The binder covers a patch of a GreA/GreB family elongation factor from Novipirellula. This surface brings together the basic N-terminal segment of the target, a short strand with exposed hydrophobic side chains, and the small helix and loop that follow that strand. Against it lies a helical minibinder of 71 residues.

Target sequence: MPHRKPIITEHDQTELLQLIEDESVAVIADHRSVDTLKSRLRSAICLPDDRVPDTVIRLGCHVTLSDVTTGNIDMFTLVDPAQADIARGKLSVLSPLGTAILGRHLGQQVRVMIPSGCRTVTIEAIEYRCQQSATATGANTVASV

Starting binder sequence: MSLKELLIELLEKYGVELPENMDEFVEVMEEFAETGKASEKMTSWFDNLSNDDYYDFLNDLMDLFEEYYAQ

Here is the predicted structure of the unmutated complex.
């Protein structure tokens, strides 16, 4: 797959820049995660919110990933670190995986370096604006917060 | 080939109407290529593009500038 530049909405760029400049973030995130996010924000294309395709991951998206090696499926909502809660499916944007997929496009394969090694994941689905549970799940376990 | 000529070819590829002031257009595109941040002038030029086409155009633009200044 050609490596397309990530896209960040103006809202997300503003919020994330404030986040990584905040001294309280330095307490809960290591410097390498913050430096990685700074670099990605610097290289990303920043567009008005209404000009970003709905196939691009932004903060608040519910995302479905598949691990290329294992075939395992992961589903979570990408959130600010203060809202992170793995048990409720909320993944911090400052995590290695969160940082790697922000601004990426549906169908893209993304390599991410995590403490246990290197993972390659495919972005299988992106859902904007949580509205209702999918019809196949009358009881949505992801929405139990 | 000049940067103007390359940009004109890119605009034609996407069916975008040529700006009246190409010197201004080039300056704004160069600023975008350096900053990655779209200005209000850019969005008005590309109002007729779908978000998918706009994304493709901007990626092609970044590739064009990268190639042009690498030589």
């Amino acid at each position: 797959m050609p490596h397309r530049k990530p896209i960040i909405t103006e809202h997300d760029q503003t919020e994330l820049l404030q986040l990584i400049e905040d001294e309280s973030v330095a307490v809960i995130a290591d410097h390498r995660s913050v430096d990685t996010l700074k670099s990605r924000l610097r290289s990303a294309i920043c567009l008005p919110d209404d000009r970003v395709p709905d196939t691009v991951i932004r903060l608040g998206c519910h995302v479905t990933l598949s691990d290329v090696t294992t075939g395992n499926i992961d589903m979570f909502t990408l959130v600010d670190p203060a809202q992170a809660d793995i048990a409720r499916g909320k993944l911090s944007v400052l995590s290695p995986l969160g940082t790697a997929i922000l601004g990426r496009h549906l169908g893209q394969q993304v390599r991410v370096m995590i403490p246990s090694g290197c993972r390659t994941v495919t972005i299988e689905a992106i859902e904007y604006r949580c509205q209702q549970s999918a019809t196949a799940t009358g009881a949505n376990t992801v929405a139990s917060v | 080939m000049s940067l103007k000529e390359l940009l004109i070819e890119l605009l034609e590829k996407y069916g975008v109407e040529l700006p009246e002031n190409m010197d201004e257009f080039v300056e704004v595109m160069e600023e975008f290529a350096e900053t990655g941040k779209a200005s209000e002038k850019m969005t008005s030029w590309f109002d007729n593009l779908s978000n998918d086409d706009y994304y493709d155009f901007l990626n092609d633009l970044m590739d064009l500038f990268e190639e042009y200044y690498a030589q």

All structures and binding outcomes here are computed predictions, and none has been measured. Each variant carries mutations in the binder and is compared with the parent, the best design up to that point.

## Variant 1: Positions 46 and 55

Mutating Phe46 to Trp in helix 3 and Tyr55 to Trp in helix 4 looks, in silico, like a step down in binding. In the parent, the backbone of Phe46 hydrogen bonds to the target's Arg51, while Tyr55 lies against the target's Arg4, Ile7, Pro53 and His105. The variant cannot be placed on the target with confidence. The larger indole rings may be hard to accommodate, although either mutation could be responsible.

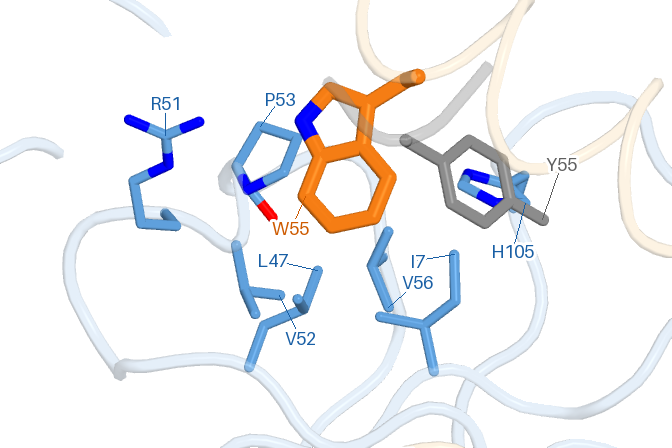
Tyr55 to Trp near the target's Ile7, Arg51, Pro53 and His105, with the old side chain gray, the new one orange and target residues blue. Throughout, dashed lines are the polar contacts of just the one model drawn; only those that persist from model to model count as bonds in the text.

## Variant 2: Positions 32 and 54

Changing Phe32 to Met in helix 2 and Tyr54 to Glu in helix 4 is expected to weaken the complex. The parent's Phe32 rests on the target's Ile45, and Tyr54 on the target's Leu47 and Arg51. Glutamate might seem a natural partner for arginine, but no reliable binding mode emerges. Replacing both rings, one with a flexible chain and one with a charge, plausibly sacrifices hydrophobic packing.

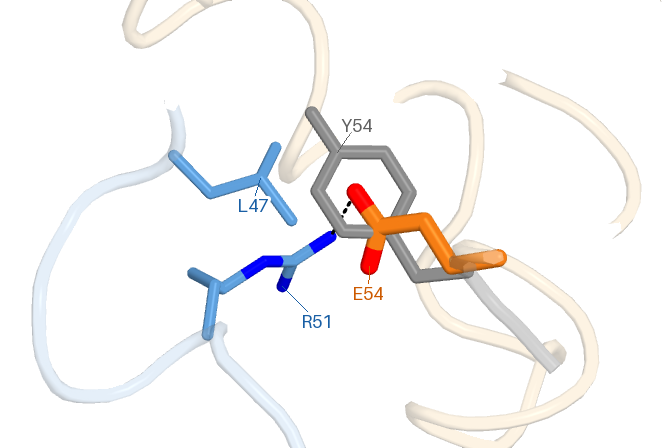
Tyr54 to Glu beside the target's Leu47 and Arg51.

## Variant 3: Position 59

With Asn59 to Asp in helix 4, the binder is predicted to be a looser partner. Asn59 touches the target's Arg4 and hydrogen bonds to the backbone of the target's Lys5, whereas the variant's position on the target is uncertain. Aspartate has almost the same shape but lacks the amide NH2. If that group donates the hydrogen bond, a carboxylate cannot replace it, however attractive the nearby positive charges appear.

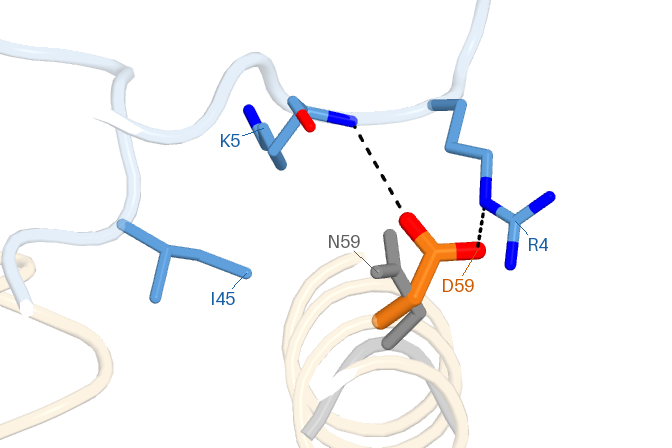
Asn59 to Asp among the target's Arg4, Lys5 and Ile45.

## Variant 4: Position 58

For Leu58 to Phe in helix 4, computed affinity falls. Leu58 fits against Ile45 and Leu47, which project from the same face of the target strand. Phenylalanine is also hydrophobic, yet it yields no dependable model of the complex. The likely inference is that shape matters here, and a broad, flat ring cannot stand in for a branched side chain.

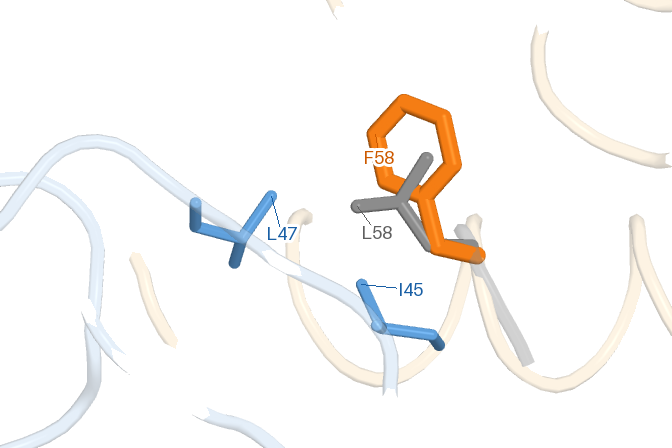
Leu58 to Phe near the target's Ile45 and Leu47, with the variant laid onto the parent's pose.

## Variant 5: Position 55

Tyr55 to Ala in helix 4 looks like a large gain in modelled binding. The tyrosine reaches the target's Arg4, Ile7, Pro53 and His105, and alanine keeps only the contact with Pro53. Elsewhere, the binder's Met62 now meets the target's Ile45. Removing the ring may let helix 4 settle more comfortably against the strand, a reminder that a well-connected side chain is not necessarily a helpful one. This variant becomes the parent.

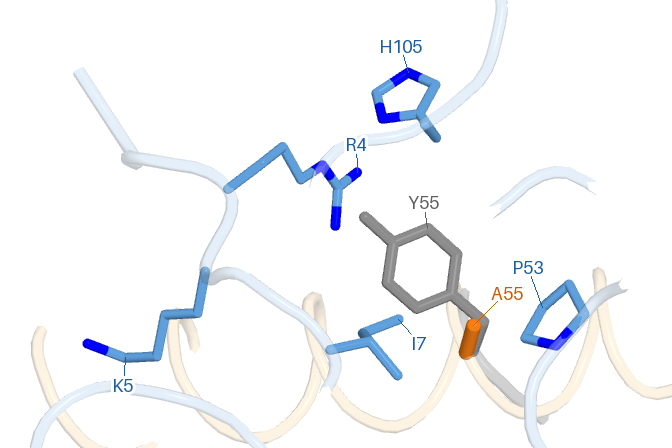
Tyr55 to Ala, shown with the target's Arg4, Lys5, Ile7, Pro53 and His105.

## Variant 6: Positions 32 and 66

Combining Phe32 to Gln in helix 2 with Glu66 to Asp in helix 4 is expected to weaken the complex greatly. Polar Gln32 only grazes the target's Ile45, which the phenyl ring covers in the parent. Glu66 forms a salt bridge with the target's Lys5, but the shorter aspartate finds no lasting partner. The binder's Ala38 also loses its backbone hydrogen bond to the target's Cys46. Any of these losses could contribute.

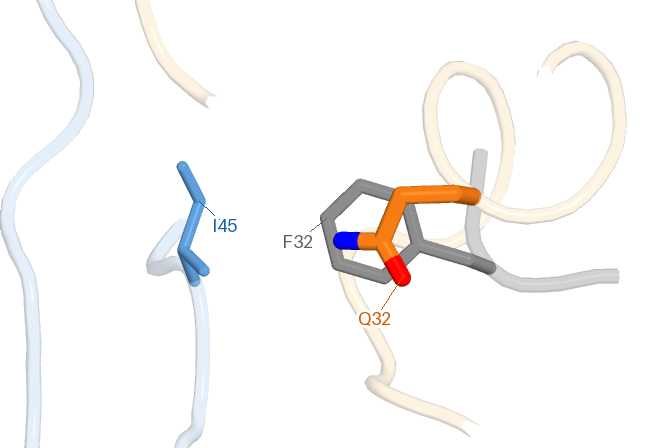
Phe32 to Gln next to the target's Ile45.

## Variant 7: Position 46

If Phe46 to Leu is introduced into helix 3, the predicted result is a much looser partner. Both side chains leave this position only in marginal contact with the target's Arg51, so the contacts do not explain the drop. One possibility is that the phenyl ring supports the packing of the binder's own helices and thereby positions the residues that meet the target.

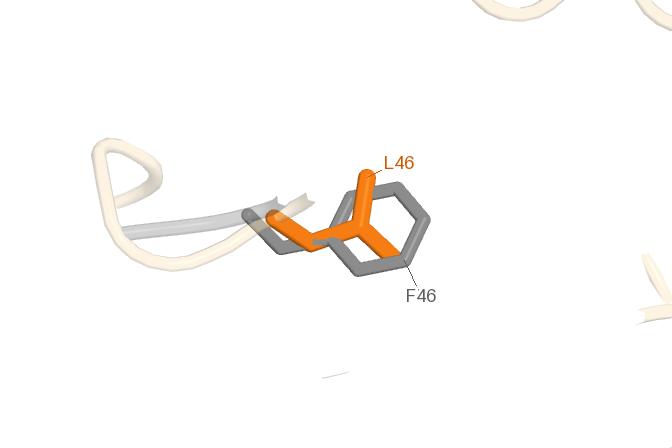
Phe46 to Leu, with no target residue close enough to be drawn.

## Variant 8: Position 66

Glu66 to Tyr, toward the end of helix 4, lowers the computed affinity. The salt bridge with the target's Lys5 gives way to packing against the target's Met1. A chain terminus is often mobile, so this new contact is probably poor compensation for a charge pair.

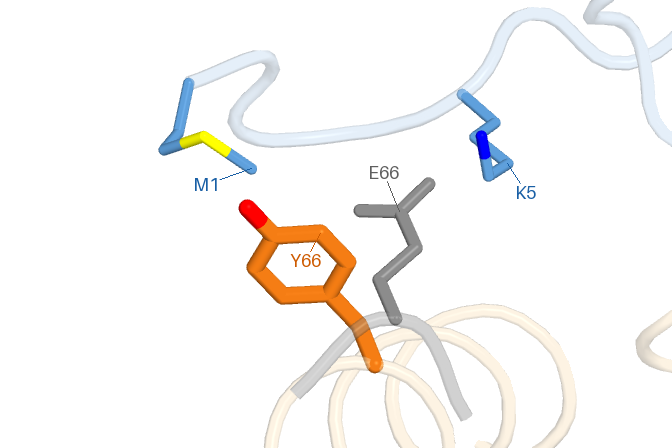
Glu66 to Tyr near the target's Met1 and Lys5.

## Variant 9: Positions 32 and 55

In silico, Phe32 to Leu in helix 2 together with Ala55 to Gly in helix 4 looks like a major setback. The parent uses these positions to touch the target's Ile45 and Pro53, respectively, and the variant has no convincing placement. Leucine offers less surface than phenylalanine, while glycine removes the methyl group and tends to destabilize helices. Their separate effects are unknown.

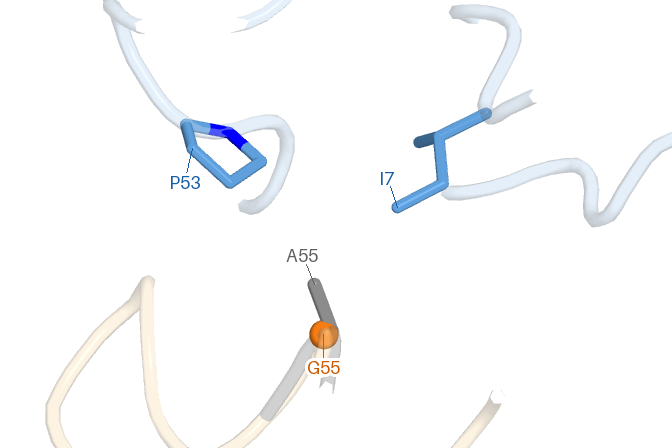
Ala55 to Gly near the target's Ile7 and Pro53, with the variant laid onto the parent's pose.

## Variant 10: Positions 46 and 55

Phe46 to Gln in helix 3, paired with Ala55 to Ser in helix 4, is expected to leave the complex far weaker. In the parent, Phe46 brushes the target's Arg51 and Ala55 sits on the target's Pro53. With both made polar, the binding mode becomes doubtful. A hydroxyl may suit the proline ring poorly, but since losing Phe46 alone is costly in variant 7, serine need not be to blame.

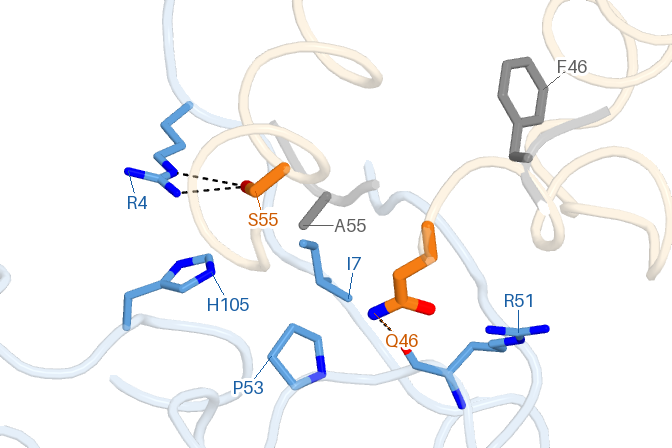
Ala55 to Ser and Phe46 to Gln, shown with the target's Arg4, Ile7, Arg51, Pro53 and His105.

## Variant 11: Positions 58 and 66

A binder carrying Leu58 to Arg and Glu66 to Ala, both in helix 4, is predicted to hold the target much more loosely. No trustworthy pose remains, but the chemistry suggests two problems. Arginine brings a charge to the spot where leucine meets the target's hydrophobic Ile45 and Leu47, and alanine cannot maintain the salt bridge to the target's Lys5.

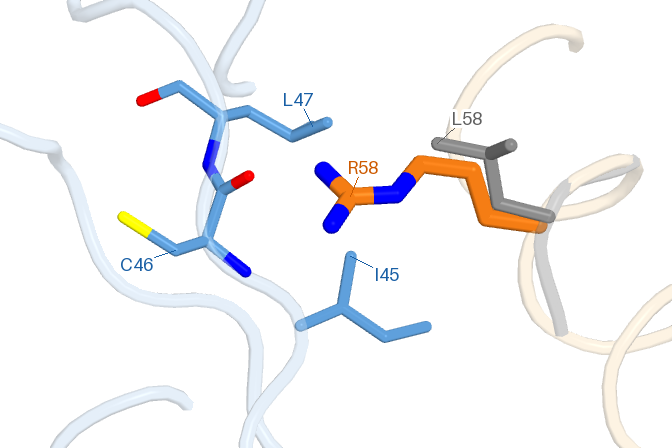
Leu58 to Arg beside the target's Ile45, Cys46 and Leu47, with the variant laid onto the parent's pose.

## Variant 12: Positions 36 and 52

With Gly36 to Lys in the loop after helix 2 and Asp52 to Glu in helix 4, modelled affinity improves. Lys36 preserves the main-chain hydrogen bond to the target's Cys46 and adds packing against the target's Ser43 and Ala44. Position 52 trades a hydrogen bond to the target's Thr55 for contact with the target's Pro53. Both longer side chains offer methylene groups for packing, and either could account for the gain. The pair is carried forward in the new parent.

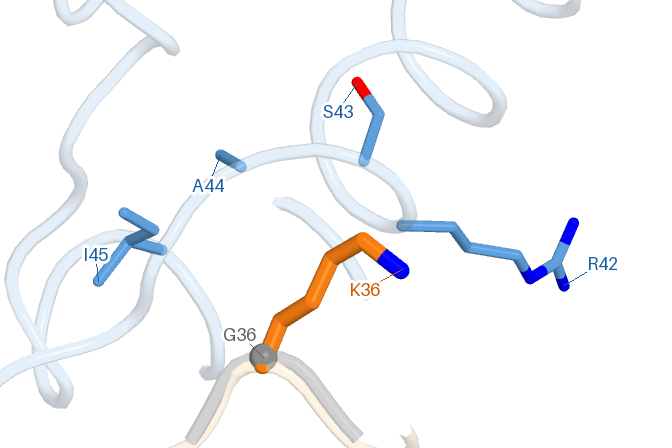
Gly36 to Lys alongside the target's Arg42, Ser43, Ala44 and Ile45.

## Variant 13: Positions 46 and 62

Phe46 to Ser in helix 3 with Met62 to Gln in helix 4 looks like a downgrade in computed binding. Position 46 still only skims the target's Arg51, and Gln62 retains methionine's contacts with the target's Lys5 and Ile45. The binder's Asn59 even gains packing against that lysine. The contacts offer no clear explanation, though the missing phenyl ring or a polar amide beside isoleucine could be unfavorable.

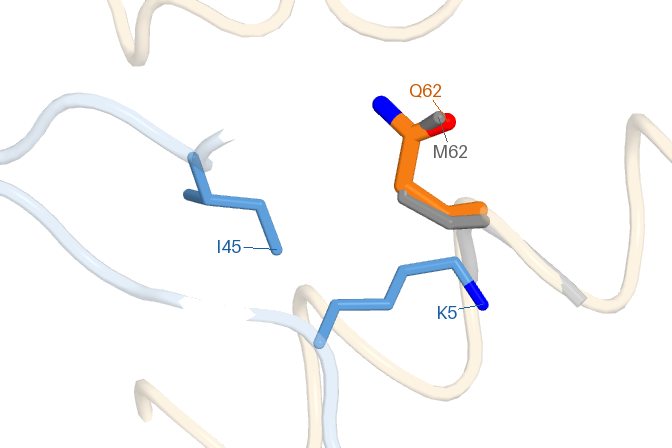
Met62 to Gln near the target's Lys5 and Ile45.

## Variant 14: Positions 32 and 50

Phe32 to Asp in helix 2 and Ser50 to Tyr in the loop before helix 4 are together expected to weaken the complex severely. Asp32 gives up the contact with the target's Ile45, and Tyr50, like serine, hardly reaches the target's Arg51. The binder's Lys36 also leaves the target's Ala44. A backbone hydrogen bond from Phe46 to the target's Arg51 and a salt bridge from Glu52 to the target's Arg4 appear, but seemingly cannot offset the lost hydrophobic packing.

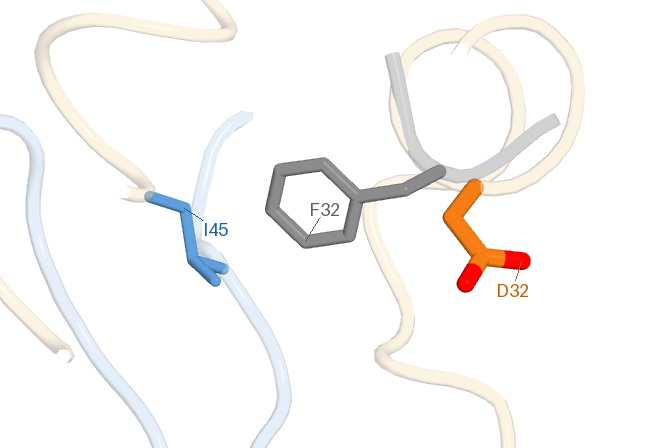
Phe32 to Asp next to the target's Ile45.

## Variant 15: Position 54

Given Tyr54 to Leu in helix 4, the target is predicted to find an essentially unchanged partner. Leucine stays against the target's Arg51 but loses tyrosine's contact with the target's Leu47. Neither the ring nor its hydroxyl therefore seems essential, at least when the replacement is hydrophobic. With no clear gain, the parent keeps Tyr54.

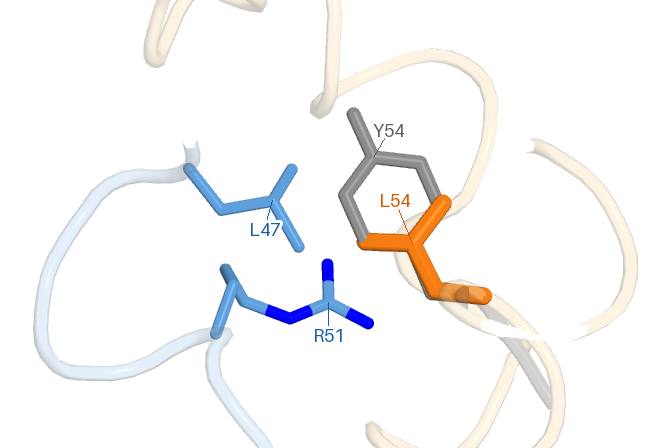
Tyr54 to Leu beside the target's Leu47 and Arg51.

## Variant 16: Positions 55 and 59

For Ala55 to Tyr and Asn59 to Val, both in helix 4, calculated affinity declines. The restored tyrosine leaves the target's Pro53, packs against the target's Ile7 and His105, and hydrogen bonds to the backbone of the target's Lys5. Val59 loses asparagine's bond to that backbone and its contact with the target's Arg4, only brushing Lys5 and Ile45. Salt bridges from the binder's Asp56 to Arg4 and Glu66 to Lys5 also disappear. The result agrees with variants 3 and 5, without separating the two mutations.

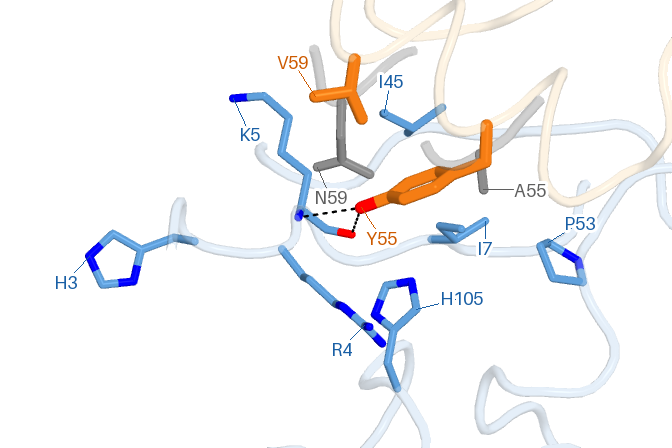
Ala55 to Tyr and Asn59 to Val among the target's Arg4, Lys5, Ile7, Ile45, Pro53 and His105.

## Variant 17: Positions 46 and 51

The model treats Phe46 to Pro in helix 3 plus Asn51 to Gln in helix 4 as a steep step down. Pro46, a likely helix breaker, loses even the faint contact with the target's Arg51. The parent's Asn51 hydrogen bonds to the target's Asp50 backbone and Arg51, and packs along Arg51, Val52 and Pro53. The longer glutamine keeps only Pro53 and gains a backbone hydrogen bond with the target's Thr55.

The rest of the interface rearranges. The binder's Leu49 and Tyr54 release the target's Arg51, and Glu52 leaves Pro53. New contacts form from the binder's Phe32, Lys36 and Met42 to the target's Leu47, Lys5 and Arg51, respectively. They apparently do not make up for the disrupted network around the arginine.

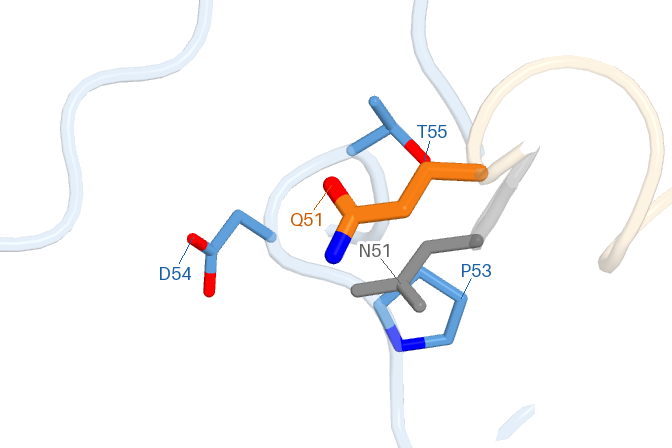
Asn51 to Gln near the target's Pro53, Asp54 and Thr55, with the parent binder laid onto the new pose.

## Variant 18: Positions 43 and 62

Thr43 to Val in helix 3 with Met62 to Ile in helix 4 is expected to strengthen the complex. Neither residue at position 43 makes sustained contact with the target, and Ile62 meets the target's Lys5 and Ile45 just as methionine does. The binder's Glu52 gains a salt bridge with the target's Arg4 and Asn59 packs against Lys5, while Lys36 withdraws from the target's Ser43 and Ala44. The less flexible isoleucine may seat the helix better, but valine could also act through the binder's fold. Both mutations are kept.

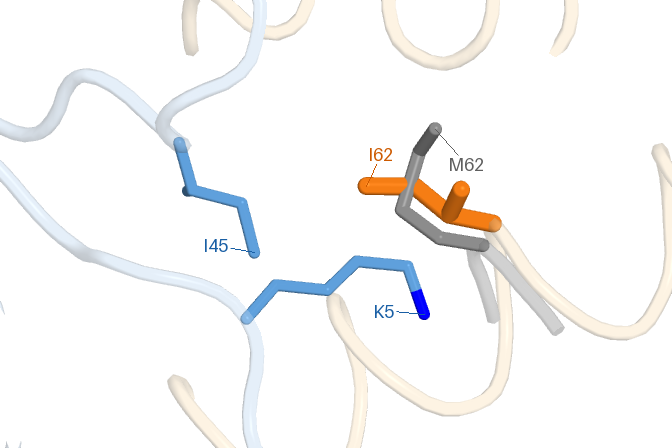
Met62 to Ile near the target's Lys5 and Ile45.

## The resulting design

Variant 18 is the best design overall. It combines Gly36 to Lys, Thr43 to Val, Asp52 to Glu, Tyr55 to Ala and Met62 to Ile. Its interface is modelled with confidence, and its predicted binding is far better than that of the starting design.

Final binder sequence: MSLKELLIELLEKYGVELPENMDEFVEVMEEFAETKKASEKMVSWFDNLSNEDYADFLNDLIDLFEEYYAQ

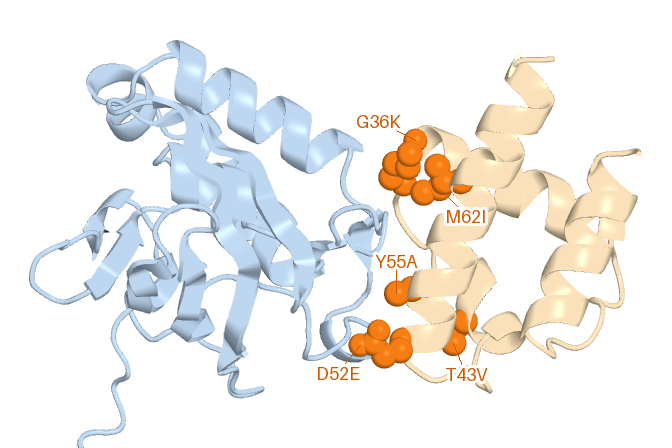
The final complex, with the target pale blue, the binder pale orange and the side chains that differ from the start shown as orange spheres.

## What the target favors

The predictions favor hydrophobic cover for the target's Ile45 and Leu47, supplied by the binder's Phe32, Leu58 and Ile62, with tyrosine or leucine serving about equally at position 54. Beside this patch, the binder's main chain at positions 36 and 38 hydrogen bonds to that of the target's Cys46. Over the target's Pro53, small, nonpolar Ala55 is preferred to tyrosine, the clearest gain from a single mutation.

The polar contacts appear to depend on precise chemistry. The binder's Asn59 bonds to the backbone of the target's Lys5, and Asn51 engages the target's Asp50 and Arg51, with the backbones of Phe46 and Leu49 also holding that arginine. Acidic side chains complement the target's basic N-terminus: Glu52 and Asp56 pair with Arg4, and Lys5 pairs with Glu66 in earlier parents and Asp63 in the final model.

The predictions argue against an aromatic ring at binder position 58, an acid at 59 and tyrosine at 66. More tentatively, because the evidence comes from paired mutations, they disfavor polar or charged residues over the hydrophobic strand and glycine at 55. They also favor leaving Phe46 in place, since every variant that replaces it fares worse despite its slight contact with the target.